The starting design is a 120-residue nanobody modelled against the transcription factor Pcc1 from Thermoprotei. It lays its CDR3 along a target strand, while its framework and other loops meet neighbouring helices and the loop near the target's C-terminus.

Target sequence: MVYKVVIIVGGVSNDLLNTLYSALKPEEFIKAKGINVTINKSYDETKLIIVLEAPTISSIRAVLNSTLRLSKLVIDSIENI

Starting nanobody: QVQLVESGGGLVQPGGSLRLSCAASGFAISDAAASWVRQAPGEGFEWVSSISVGGGTADGDSAKGRFTTSRDDAKNTLYLQMSNLQPEDTGVYYCATLRRLSPTIFEISWGQGTQVTVSS

The predicted pose of the binder on its target:
Amino acid sequence: MVYKVVIIVGGVSNDLLNTLYSALKPEEFIKAKGINVTINKSYDETKLIIVLEAPTISSIRAVLNSTLRLSKLVIDSIENI
Amino acid sequence: QVQLVESGGGLVQPGGSLRLSCAASGFAISDAAASWVRQAPGEGFEWVSSISVGGGTADGDSAKGRFTTSRDDAKNTLYLQMSNLQPEDTGVYYCATLRRLSPTIFEISWGQGTQVTVSS
Repeated sequence: MVYKVVIIVGGVSNDLLNTLYSALKPEEFIKAKGINVTINKSYDETKLIIVLEAPTISSIRAVLNSTLRLSKLVIDSIENI
Repeated sequence: QVQLVESGGGLVQPGGSLRLSCAASGFAISDAAASWVRQAPGEGFEWVSSISVGGGTADGDSAKGRFTTSRDDAKNTLYLQMSNLQPEDTGVYYCATLRRLSPTIFEISWGQGTQVTVSS
């Protein structure tokens, strides 16, 4: 089974968008089995679209929390996916 | 339409105080976890402080003891009270929110920032 979560990042200046993109892009090179992170700019380059995929609820929760921490937000743990 | 607008920045002397505001529209601030993040000239982003949906706060190392994050749900506004400001606190201050739109979709929104300058 594959669990999927989408994070949309908006309301940003172009400089901020590019900075976040560069900071998060290395996450696409995660080597963990069955975990995928895809980070793209929207067509009009006003948003980041981040797609997370993982094989278990615990792993999707872990990669979600890791991704949110990298965005410099203190985020409540997401227990119910 | 979701929007965050920061205000309250300006020029202050070392040791001074400022209160920053972040007015939210298009959603209820009470439904979001929120953070203050800053960027000094030529530097990366630094997390300053956060407030959870339930109202609990957490502070970064640079903010401890000097800055207080709060939220006024009736005004739909997030605040950062800063005291004892120093030149190294100079930068653009952004508010950012995290909302859960559905079981599997989350939205992070950022404002455009407000400039804080502390003269040495």

Residues are numbered sequentially along each chain, not by an antibody scheme. The binder's Thr104, Phe106, Ile108 and Trp110 pair backbone to backbone with the target stretch from Val6 to Gly10. Its framework residues Phe45, Tyr94 and Trp110 cover the target helix around Leu16. All structures are computer models, and every effect on binding is predicted from them rather than measured. Each step mutates the template, meaning the best design so far, and is compared with it.

The first step is Ile108Gln in CDR3. The isoleucine packs against the target's Ile7, Val9 and Leu73, and its backbone hydrogen-bonds to Ile8 and Gly10. Predicted binding is stronger, and the mutant becomes the template. Glutamine gives up Ile7, keeps the other contacts and adds a hydrogen bond to the target's Ser71. Nearby, binder Ser35 and Val37 also engage Ser71, while Trp47 and Ser50 let go of Val74. A polar tip may suit this partly polar spot, although the wider rearrangement could also contribute.

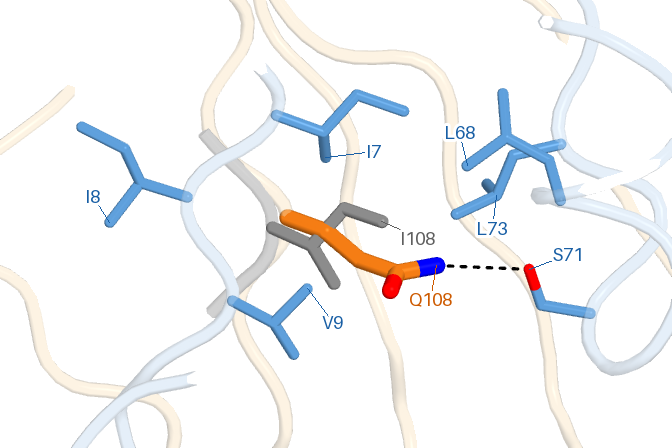
Ile108Gln, with the old side chain in gray, the new one in orange, and target residues including Val9, Ser71 and Leu73 in blue. In every panel, a dashed line is a polar contact in that particular model; the text goes by what most predictions agree on, which may be fewer bonds.

Arg100Leu replaces a CDR3 arginine that, in the new template, hydrogen-bonds to the backbone of the target's Ser77. Computed binding goes down sharply. The model finds no reliable placement for the mutant, plausibly because leucine's side chain cannot donate a hydrogen bond.

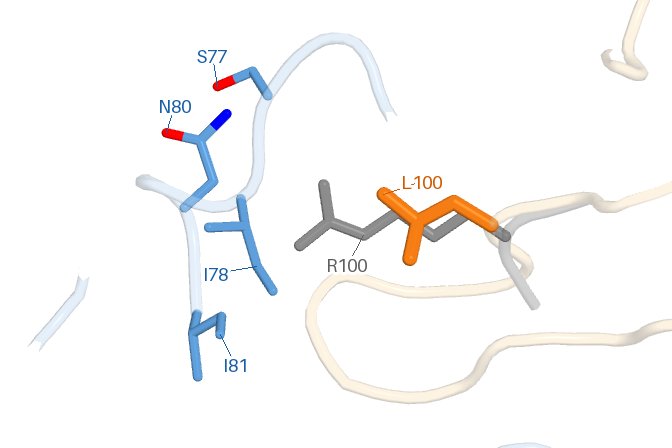
Arg100Leu laid onto the template's pose, near target Ser77, Ile78 and Asn80.

Arg100His exchanges the same link to Ser77 for a polar ring. The modelled interface deteriorates greatly, and the binding geometry becomes uncertain. Histidine can donate a hydrogen bond, but it is shorter and mostly uncharged, so arginine's reach or charge may matter.

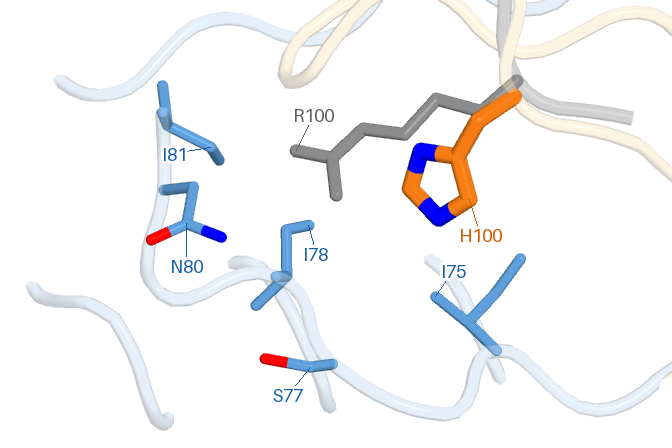
Arg100His on the template's pose, with target Ile75, Ser77 and Asn80.

Leu98Val shortens a CDR3 side chain that rests on the target's Leu68, Leu73 and Ile75. Predicted binding is much weaker, with no dependable arrangement of the two proteins. Valine is also hydrophobic, but it branches closer to the backbone and probably cannot fill this patch.

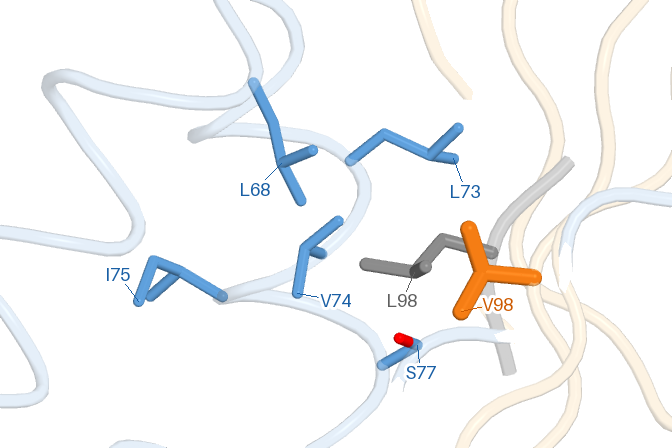
Leu98Val beside target Leu68, Leu73 and Ile75.

The next step, Ala96Asn, enlarges a CDR3 residue that only grazes the target's Ser71 and Leu73. It is predicted to be severely damaging, and no clear complex emerges. Such light contacts explain little, though a larger polar group may be hard to accommodate here.

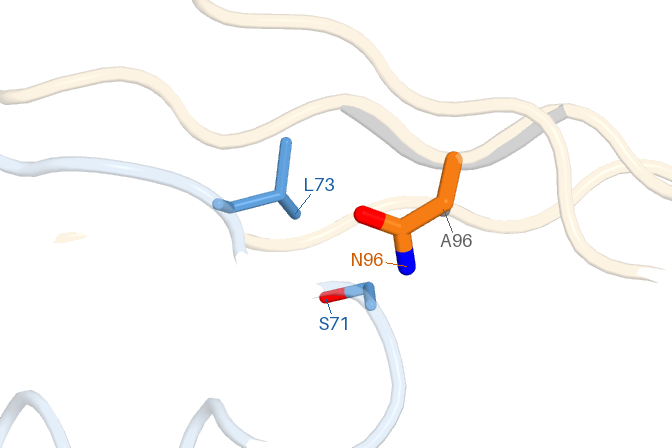
Ala96Asn overlaid on the template's pose, next to target Ser71 and Leu73.

Ile105Pro falls within the paired segment of CDR3, where the isoleucine brushes the target's Val6 and Ile8. Computed binding drops steeply, and the nanobody's position is left in doubt. Proline restricts the backbone and lacks an amide hydrogen, so it likely disturbs the strand shape that its neighbours need for pairing.

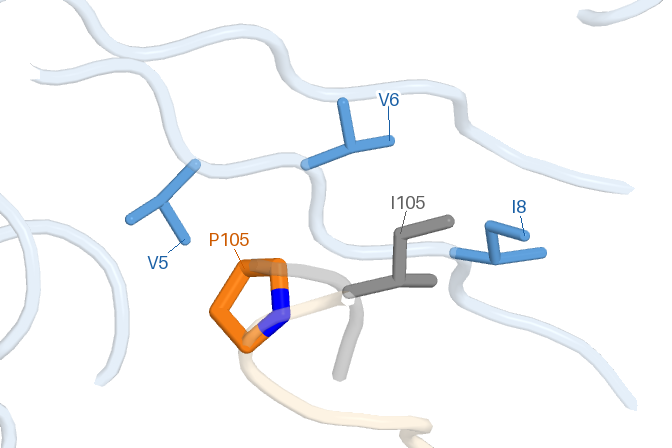
Ile105Pro on the template's pose, alongside target Val5, Val6 and Ile8.

Phe106Leu removes a CDR3 ring that sits against the target's Val5, Leu64 and Ile75, at a position whose backbone bonds to Val6 and Ile8. The modelled interface deteriorates markedly and no longer has a trustworthy geometry. Leucine could in principle make the same backbone bonds, which points to lost side-chain packing.

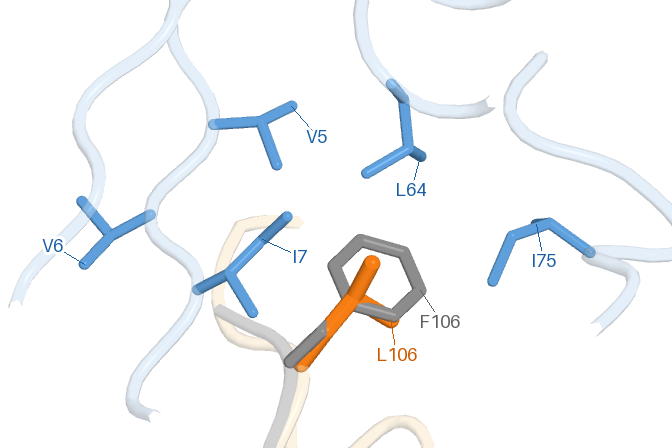
Phe106Leu laid onto the template's pose, among target Val5, Leu64 and Ile75.

Thr104Asn alters the CDR3 residue whose backbone pairs with the target's Val6. Computed binding goes up, and the template now carries Ile108Gln/Thr104Asn. Asparagine preserves that pairing and adds a hydrogen bond to the backbone of the target's Lys4. Its amide reaches farther than threonine's hydroxyl and probably helps fasten this end of the strand.

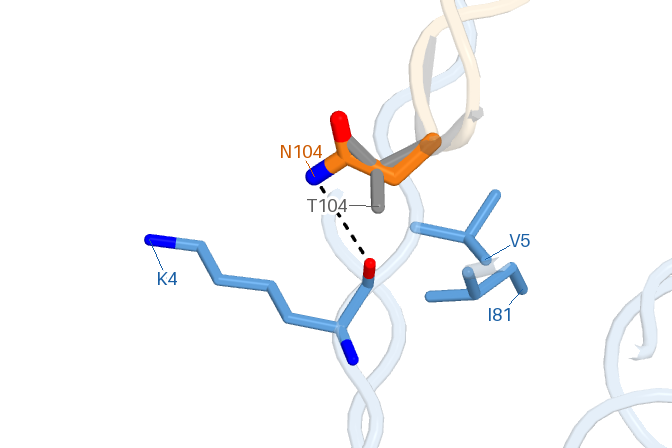
Thr104Asn with target Lys4, Val5 and Ile81.

Phe106Val returns to the phenylalanine, which in this template packs on the target's Val5 and Ile75 and still pairs with Val6 and Ile8. Predicted binding is far weaker, and the model cannot settle on a placement. Valine generally favors strands, but it is presumably too small to stand in for the ring.

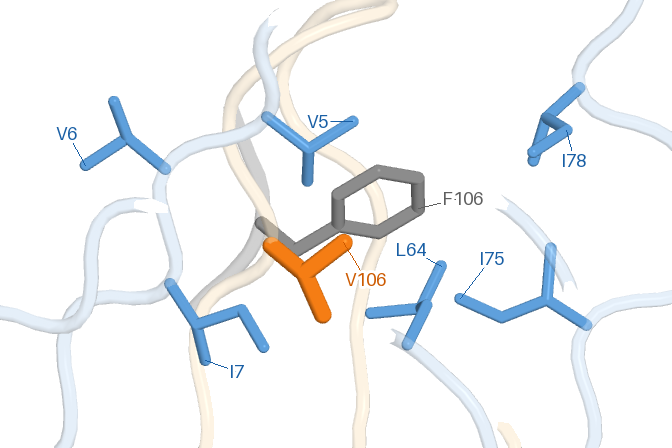
Phe106Val on the template's pose, facing target Val5, Ile7 and Ile75.

Phe106His puts a different aromatic ring against the same target residues, Val5 and Ile75. The mutation is predicted to be highly damaging, leaving the complex poorly defined. Aromaticity alone seems insufficient, since the smaller, polar imidazole is a poor match for hydrocarbon surroundings.

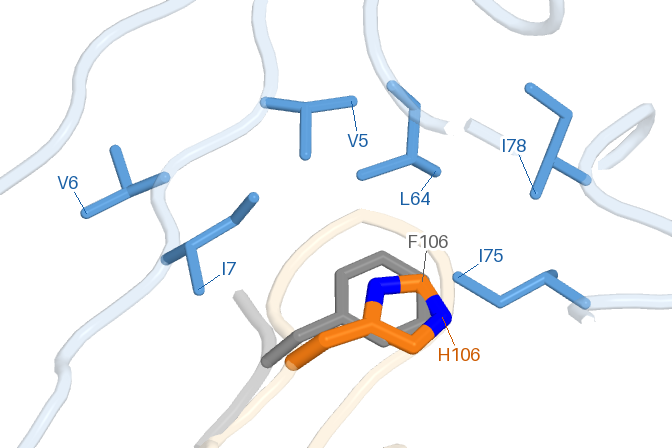
Phe106His overlaid on the template's pose, with target Val5, Leu64 and Ile75.

Phe106Leu is then repeated with Asn104 present, again replacing the ring that touches the target's Val5 and Ile75. Computed binding falls heavily, without a credible docking arrangement. The added bond at binder position 104 evidently does not compensate, and the substitutions together suggest a need for both bulk and hydrophobicity.

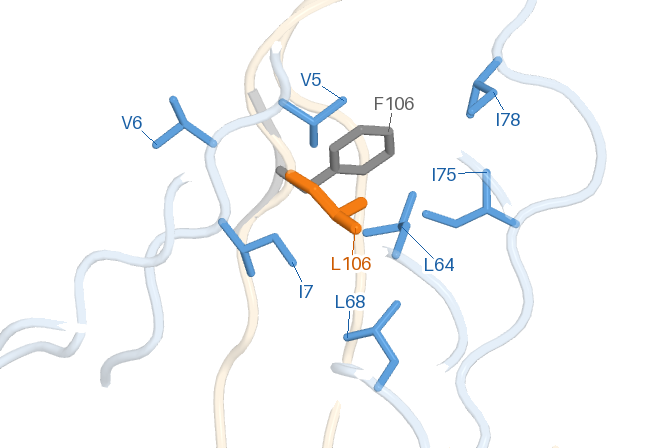
Phe106Leu on the pose of the Asn104 template, near target Val5, Leu68 and Ile75.

Gly54Ser adds a side chain in CDR2, where the glycine has no persistent contact with the target. The modelled interface improves, making Ile108Gln/Thr104Asn/Gly54Ser the template. Ser54 hydrogen-bonds to the target's Asp76 through both backbone and side chain, and binder Ser52 now bonds to Asp76 and packs on Val74. Small hydroxyl donors suit a carboxylate, which likely explains the gain. It comes despite the loss of the hydrogen bonds from binder Gln108 to Ser71 and from Trp110 to Gly10.

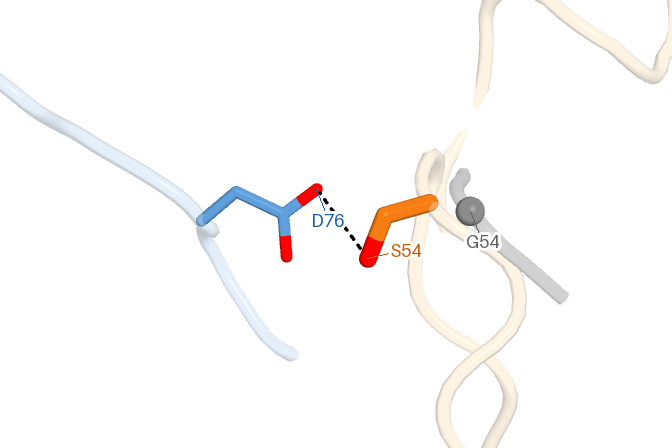
Gly54Ser and target Asp76.

Ser35Val changes a CDR1 serine that hydrogen-bonds to the backbone of the target's Ser71 and lies against Leu73. Predicted binding is substantially weaker, and no convincing bound position is found. Valine removes the hydroxyl and adds bulk, and either could be responsible.

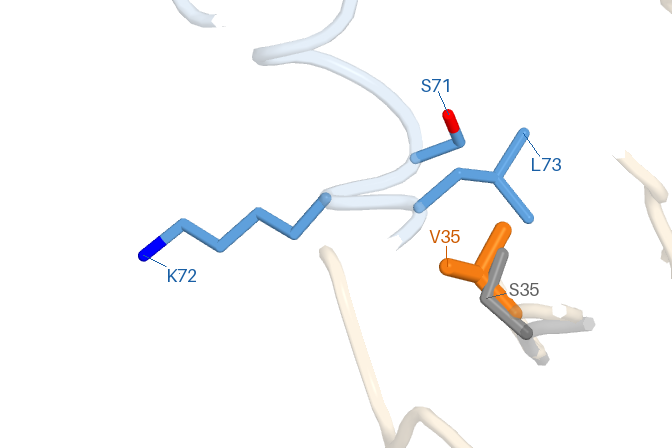
Ser35Val laid onto the template's pose, by target Ser71, Lys72 and Leu73.

Arg100Thr revisits the binder's arginine, now bonded to the backbone of the target's Ser77 and Glu79. The modelled interface deteriorates badly, and its geometry is unresolved. Threonine's hydroxyl probably falls short of this loop, consistent with the leucine and histidine results.

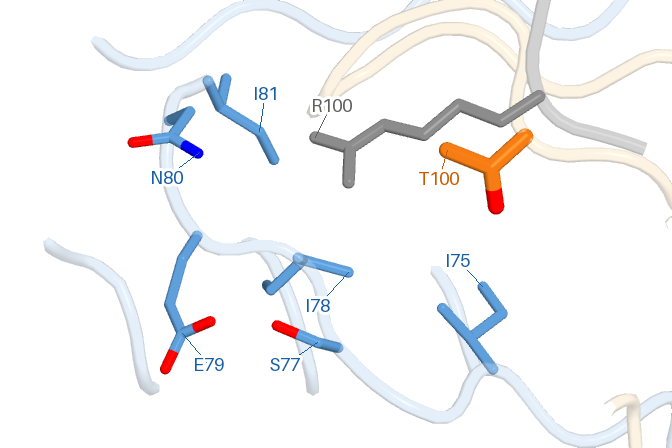
Arg100Thr on the template's pose, with target Ser77, Glu79 and Asn80.

Gln108Arg replaces the binder glutamine that packs on the target's Val9 and Leu73 and pairs with Ile8 and Gly10. Computed binding goes down by a wide margin, with no secure placement. A site that accepts isoleucine and neutral glutamine may lack room for arginine or a partner for its charge.

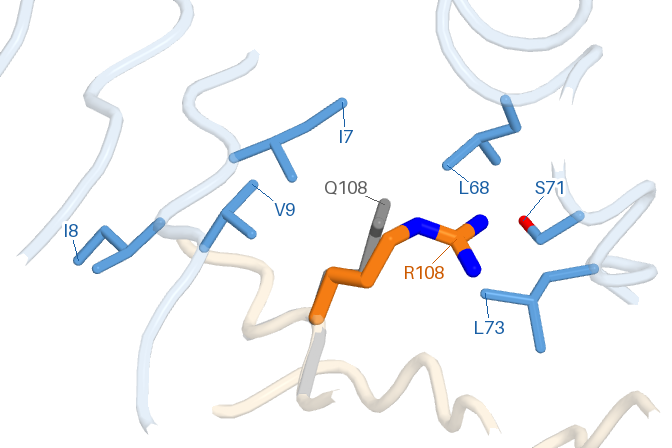
Gln108Arg overlaid on the template's pose, among target Val9, Ser71 and Leu73.

Glu107Leu makes a CDR3 residue hydrophobic where the glutamate only skims the target's Ile8. This is predicted to be very damaging, and the model yields no firm complex. The contacts do not explain the loss.

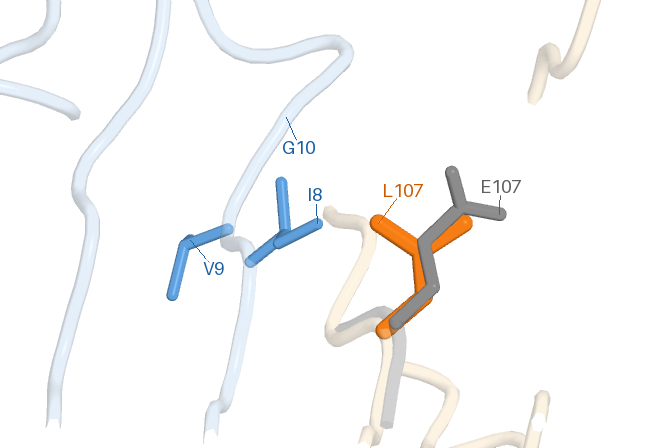
Glu107Leu on the template's pose, beside target Ile8, Val9 and Gly10.

The best design overall is Ile108Gln/Thr104Asn/Gly54Ser. Its predicted binding is much stronger than that of the starting nanobody, and its interface is modelled with confidence.

Final nanobody: QVQLVESGGGLVQPGGSLRLSCAASGFAISDAAASWVRQAPGEGFEWVSSISVSGGTADGDSAKGRFTTSRDDAKNTLYLQMSNLQPEDTGVYYCATLRRLSPNIFEQSWGQGTQVTVSS

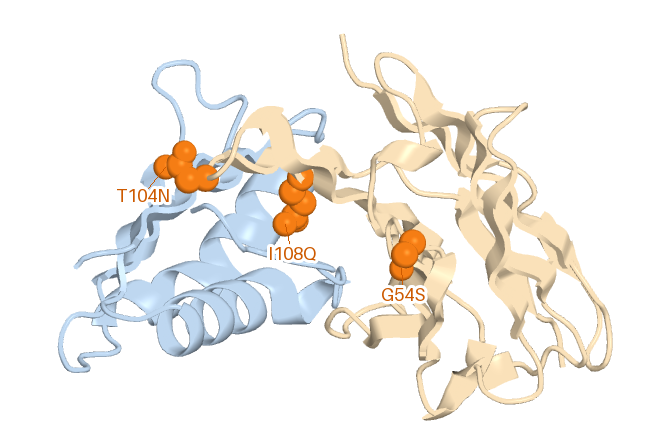
The whole final complex, with the target in pale blue, the binder in pale orange and the side chains that differ from the start as orange spheres.

Against Pcc1, the predictions favor a CDR3 that pairs with the target backbone at Val6, Ile8 and Gly10. Along it, binder position 104 does better with an amide that reaches Lys4, position 106 needs a large nonpolar ring against Val5 and Ile75, and position 108 prefers neutral glutamine beside Val9 and Leu73. Leu98 covers the target's Leu68, Leu73 and Ile75. The framework's Phe45, Tyr94 and Trp110 remain on the Leu16 helix, though they are untested by mutation.

The favored polar contacts run from binder Ser35 to the target's Ser71 backbone, from Ser52 and Ser54 to Asp76, and from the long Arg100 to the backbone of Ser77 and Glu79. The models argue against shorter side chains at binder positions 98, 100 and 106, proline in the paired strand, and arginine at 108. They also disfavor valine at 35, asparagine at 96 and leucine at 107, the latter two showing that a residue with little target contact is not necessarily free to change.